Side-chain variants of a minibinder against a Halobellus ArsR family regulator

The starting design is a 79-residue minibinder built from strands and helices, and it has no reliably modelled position on its target, an ArsR family transcriptional regulator from Halobellus. Every structure and binding effect described here is computed rather than measured.

Target sequence: MSAPESDPNREDGREAPLPRSDALTLLASDSGAELLQAAGRPGTACELRDRSGIPLSTVYREAHKLVEAGLLEERVRVDAENGRHASVYERSVESLTVSITDEGVEVRPE

Starting design: MTFIIFMRPYLKEDAEKGKPVKKYKEGDPPVYELSITIIDDDGNEKEYTRRTEDPKIFITLLKDLVLYILLAYLIIKNN

Backbone model:
């Protein structure tokens, strides 16, 4: 057994908490990988629906799960002409590092 | 055992940053790249890269990879 000696969170205060199996479960789901692909460019939920074909209610639910897992970023855009808000989602990661040990699975988005 | 998964879809913008884009024209779908680096317990690295223009194939490859990782986890956990 070769043990990596380093802890991925050796720096303080800079790294977001790492969700574990939730990211993998979302990527294995019927919608998660599709939404992540569709959000490679910024998009509102409606734009993500149009790009992916996923029903809008599902887009809202799964996009929020992906945000909580650290795979999407959510920003609020306010349309100054009518005061409406829209969440804009964009994929926040280019890679995942998955470590499997006897103690479990660790996932590190980048 | 460590897997590094690169989920790097080439967007139209990335292709325009100087890479030759034979199939990446205005209105064309993006080209997708899935790159996997596997680091075993001895520190040996093996890298595998798949590239496709079909988003459905990319999603299928990604989901297959995730399933493989989950299976490897179950095998390690049960040993």
């Amino acid at each position: 057994m070769s043990a990596p000696e380093s802890d991925p969170n050796r720096e303080d205060g800079r790294e977001a908490p790492l969700p574990r199996s939730d990211a993998l479960t979302l990527l294995a789901s019927d919608s998660g990988a599709e939404l992540l692909q569709a959000a490679g460019r910024p998009g509102t939920a409606c734009e993500l629906r149009d790009r992916s074909g996923i029903p809008l209610s599902t887009v809202y639910r799964e996009a929020h799960k992906l945000v909580e897992a650290g795979l999407l970023e959510e920003r609020v855009r306010v349309d100054a002409e009518n005061g409406r808000h829209a969440s804009v989602y964009e994929r926040s990661v280019e890679s995942l590092t998955v470590s499997i040990t006897d103690e479990g699975v660790e996932v590190r988005p980048e | 055992m460590t897997f590094i998964i690169f989920m790097r879809p080439y967007l139209k913008e990335d292709a325009e940053k100087g890479k030759p884009v034979k199939k990446y024209k205005e209105g064309d779908p993006p080209v997708y790249e899935l790159s996997i680096t596997i680091i075993d317990d001895d520190g040996n690295e093996k890298e595998y890269t798949r590239r496709t223009e079909d988003p459905k194939i990319f999603i299928t490859l990604l989901k297959d990879l995730v399933l493989y990782i989950l299976l490897a986890y179950l095998i390690i956990k049960n040993n």

The first mutant, I59A in the binder's second helix, is predicted to boost binding. The binder now takes up a defined position, with A59 resting against A33 and E34 on a target helix. The two helices probably approach too closely here for a branched isoleucine, while a methyl group fits. This becomes the best design so far, and each later mutant is built on and compared with whichever design holds that place.

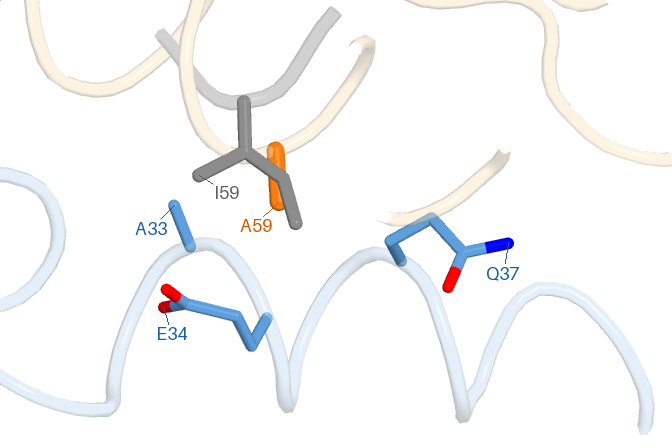
Binder substitution I59A beside target A33, E34 and Q37, with the old side chain gray, the new one orange and target residues blue. Dashes in these pictures mark polar contacts in a single prediction; the text goes by what most predictions agree on, which may be fewer bonds.

K77I, near the end of the same helix, leaves predicted binding about the same. Neither lysine nor isoleucine keeps a lasting contact with the target, and the substitution is set aside.

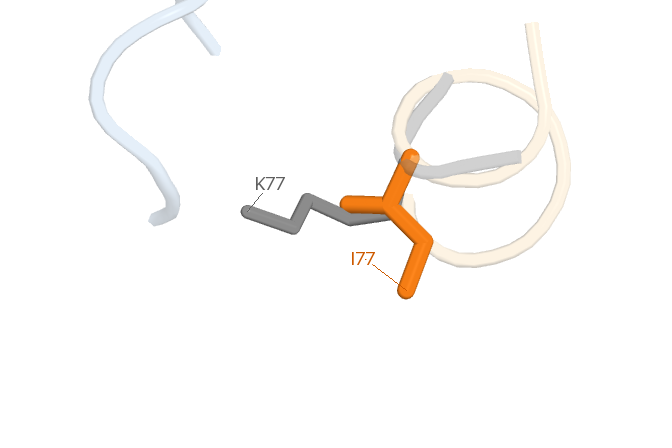
Binder substitution K77I, with no target residue near enough to be drawn.

The V66L mutant is a poorer predicted binder. V66, midway along the second helix, nestles against target L24, L27 and A28, whereas with leucine the binder can no longer be placed reliably. Leucine is also hydrophobic, so its longer reach or different shape is the likely problem. Valine stays.

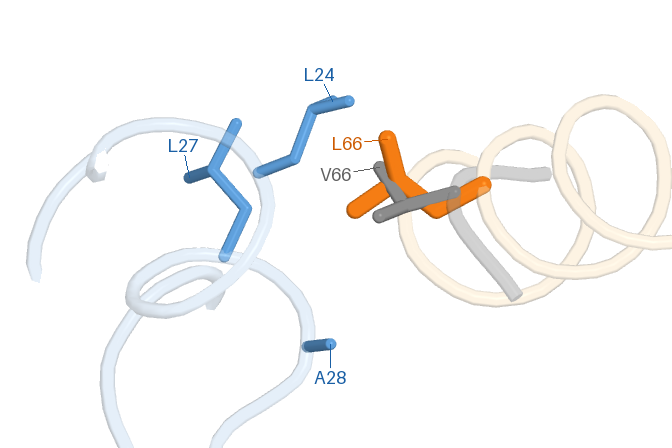
Binder substitution V66L with target L24, L27 and A28.

P9E, in the binder's first strand, is expected to enhance affinity greatly. Proline simply lies against target R91, while glutamate forms a salt bridge with it. Pairing opposite charges is the most direct explanation, though removing proline may also ease the strand's backbone. P9E is carried forward with I59A.

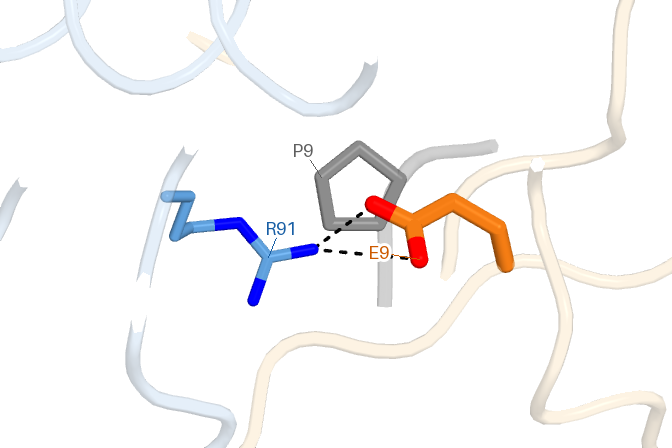
Binder substitution P9E with target R91.

The double mutant I5W/Y32H comes out far behind in the prediction and is dropped. Beforehand, binder I5 shares a backbone hydrogen bond with target L96, and binder Y32, in the second strand, hydrogen-bonds to target Q37. Afterwards no dependable arrangement of the complex emerges. Tryptophan may crowd the paired strands, and the shorter histidine may fail to reach Q37, but the two effects cannot be separated.

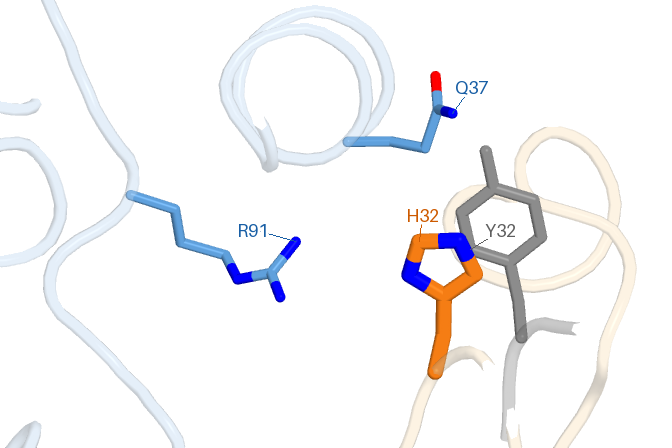
Binder substitution Y32H with target Q37 and R91.

Tried again now that E9 is present, K77I makes no appreciable difference to predicted affinity. Lysine only grazes target D102, and isoleucine finds no regular partner, so that fleeting contact seems to be worth little. The best design so far keeps K77.

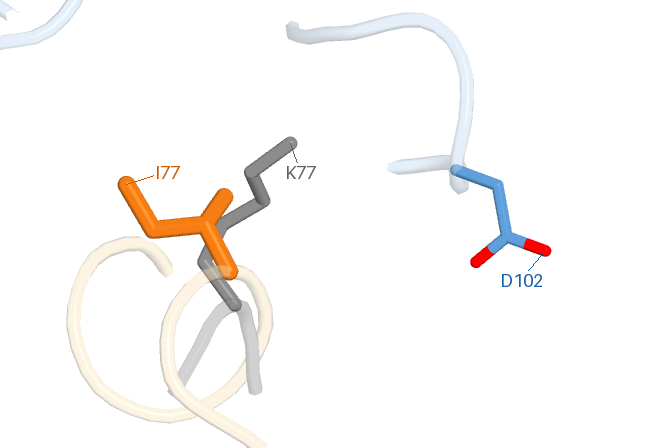
Binder substitution K77I with target D102.

M7L comes out level in the prediction. Leucine preserves the first strand's backbone hydrogen bond with target E94 and adds a backbone hydrogen bond to target R91, while binder I69 loses its contact with target V98. The gain and loss may offset each other, and M7 is retained.

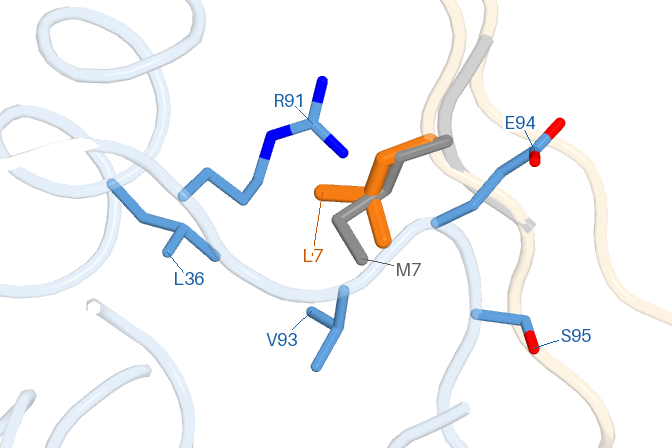
Binder substitution M7L with target L36, R91, V93, E94 and S95.

With T2V, expected affinity is essentially unchanged. Threonine skims target T97, V98 and S99, and the similarly shaped valine settles against S99. The hydroxyl group appears to matter little here, and the substitution is not adopted.

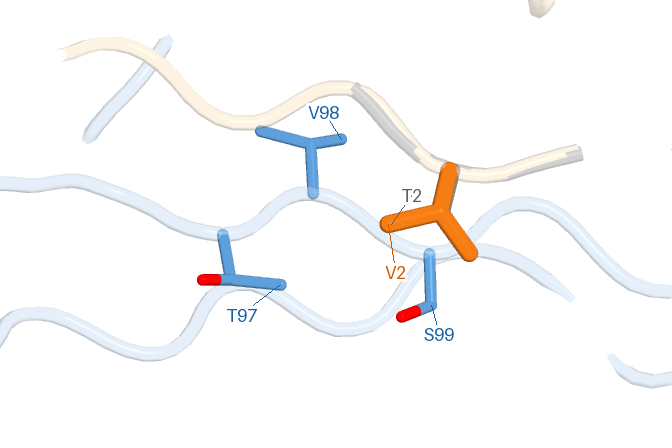
Binder substitution T2V with target T97, V98 and S99.

A59L/V66D is predicted to diminish binding sharply. Binder A59 had been touching target A33 and E34, and binder V66 target L24, L27 and A28, but the mutant has no well-defined binding mode. Leucine restores bulk where alanine outperformed isoleucine, and aspartate brings a charge to a nonpolar patch, where shedding its water would be costly. Either or both could be responsible, and neither is kept.

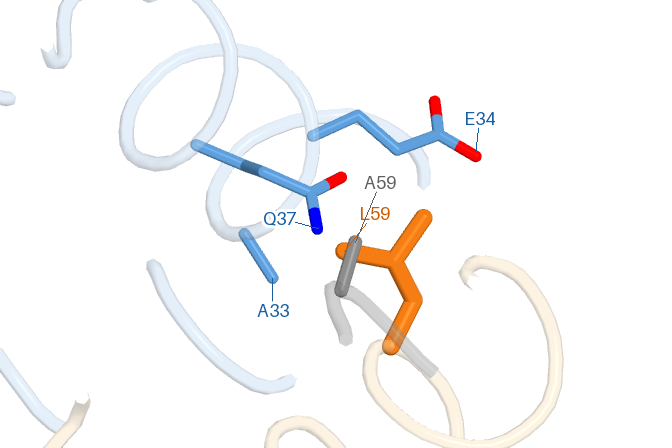
Binder substitution A59L with target A33, E34 and Q37.

Combining two substitutions in the second helix, A72V/K77I is a better predicted binder and becomes the best design so far. Alanine had no consistent target contact, while valine just reaches target I100. Isoleucine again gives up lysine's faint contact with target D102. Because K77I alone was neutral in this same background, the gain probably depends on A72V, by itself or together with I77, although so light a contact hardly explains it fully.

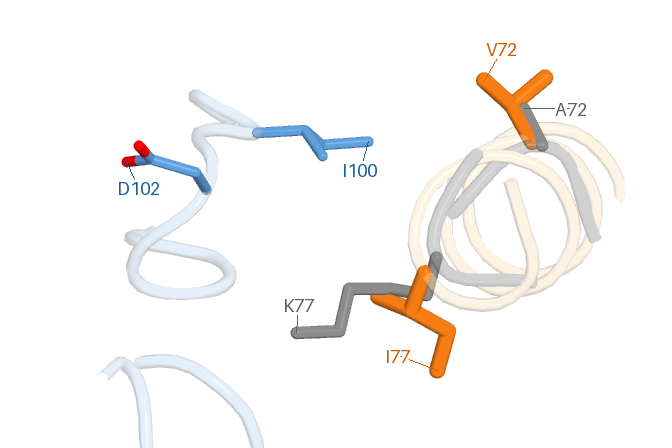
Binder substitutions A72V/K77I with target I100 and D102.

I5V has little effect on predicted binding, so I5 remains. The backbone hydrogen bond with target L96 persists, and neighboring binder F6 gains a contact with target E94. Both isoleucine and valine are beta-branched and well suited to strands, which may be why either serves.

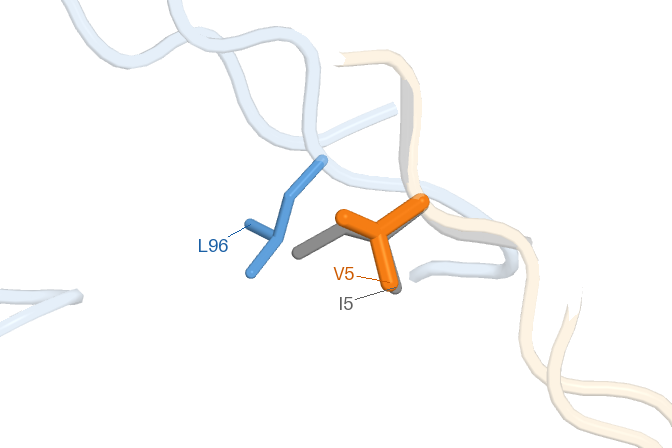
Binder substitution I5V with target L96.

Y73A is expected to enhance affinity and is carried forward. Tyrosine, on the second helix, spans target I100, G104 and V105. Alanine touches only I100, but binder I77 now meets target G104, and binder F6 meets target E94. Removing the ring plausibly lets the end of the helix settle closer, so a side chain with several contacts can still be in the way.

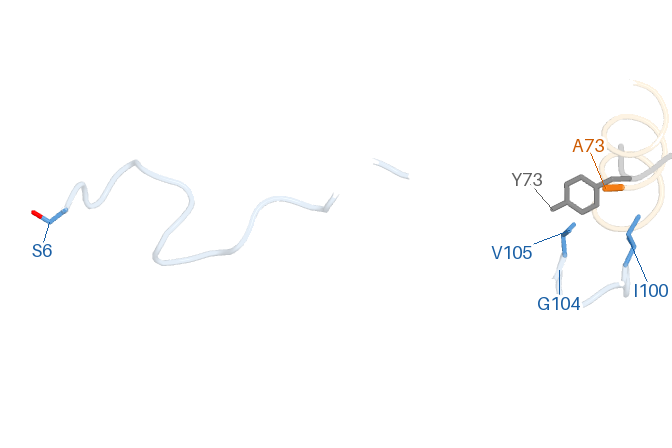
Binder substitution Y73A with target S6, I100, G104 and V105.

P30I/I36V, in the binder's second strand, comes out ahead in the prediction, and both substitutions are kept. Neither position engages the target consistently before or after, so the contacts do not explain the result. An effect on the binder's own fold is possible, but neither substitution can be credited alone.

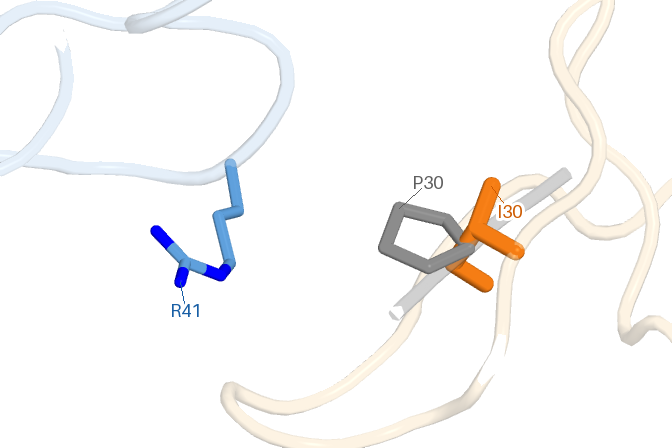
Binder substitution P30I with target R41.

A59M/K63Q is expected to reduce affinity substantially. Binder K63 lies against target A28 and A33, hydrogen-bonds to the backbone of S29 and D30, and forms a salt bridge with E34. Glutamine keeps the packing and hydrogen-bonds to D30 and the backbone of A28 and S29, but being neutral it loses the salt bridge. Methionine at 59 touches target E34 and Q37 instead of A33 and E34. Elsewhere, binder Y32 comes to lean on target Q37, while binder F58 and L62 lose their respective contacts with Q37 and A33. Both the lost charge and the added bulk between the helices may contribute, and the pair is discarded.

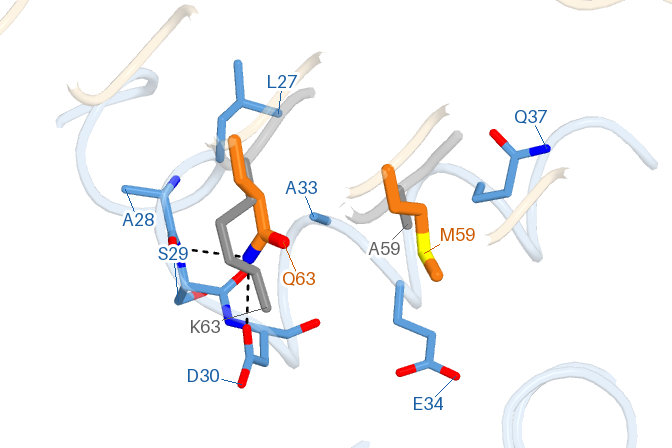
Binder substitutions A59M/K63Q with target residues including A28, S29, D30, A33, E34 and Q37.

The I77L mutant is an equivalent predicted binder. Leucine keeps the contact with target G104 and adds D102, while binder I76 parts from target T101. This looks like an even exchange, and I77 stays.

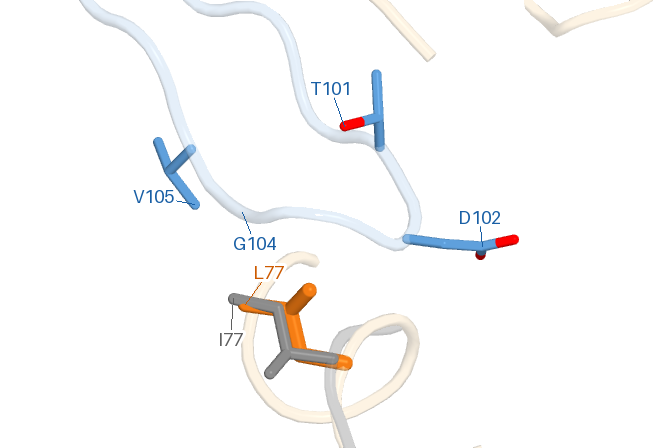
Binder substitution I77L with target T101, D102, G104 and V105.

M1W is predicted to diminish binding and is not retained. Both residues make the same backbone hydrogen bond with target I100, so the contacts give no reason for the decline. The large, rigid ring may be harder to accommodate at the start of the strand.

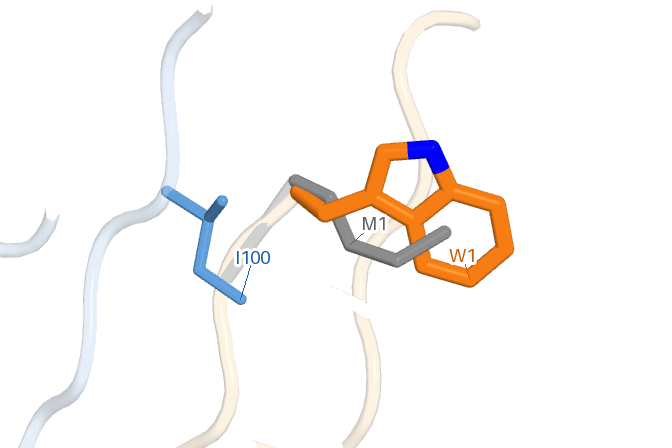
Binder substitution M1W with target I100.

The best design overall carries P9E/P30I/I36V/I59A/A72V/Y73A/K77I. It is a far better predicted binder than the starting design, and its interface is modelled with confidence.

Final design: MTFIIFMREYLKEDAEKGKPVKKYKEGDPIVYELSVTIIDDDGNEKEYTRRTEDPKIFATLLKDLVLYILLVALIIINN

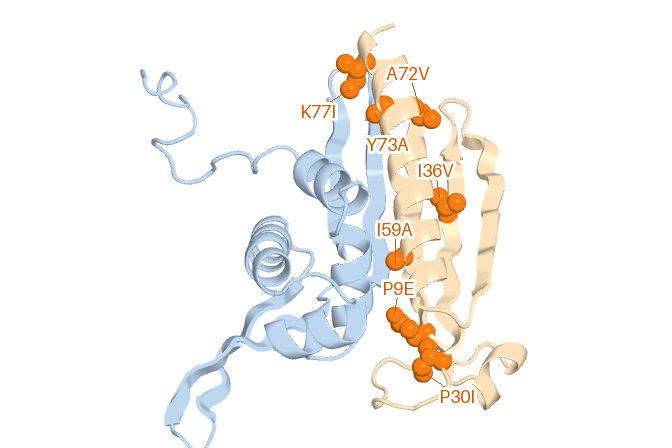
The final complex, with the target pale blue, the binder pale orange and side chains that differ from the start as orange spheres.

For this target, the predictions favor a binder that pairs a strand with the target's strand and lays a helix across the neighboring surface. Binder M1, F3, I5 and M7 form backbone hydrogen bonds with target I100, V98, L96 and E94, respectively. Conservative substitutions at binder positions 2, 5 and 7 are tolerated, and glutamate at 9, opposite target R91, is strongly preferred to proline. From the second strand, binder Y32 adds a hydrogen bond to target Q37.

Along the binder's helix, the predictions favor close-fitting side chains: alanine at 59 against target A33 and E34, valine at 66 against target L24, L27 and A28, and alanine at 73 against target I100. Lysine at 63 supplies a positive charge for target E34, and the hydrophobic V72, I76 and I77 lie near the target stretch from I100 to G104. Away from the interface, binder I30 and V36 are favored as a pair. The predictions argue against isoleucine at 59, leucine at 66, tyrosine at 73 and tryptophan at 1. They also strongly disfavor I5W/Y32H, A59L/V66D and A59M/K63Q, although each of those warnings applies to the pair as a whole.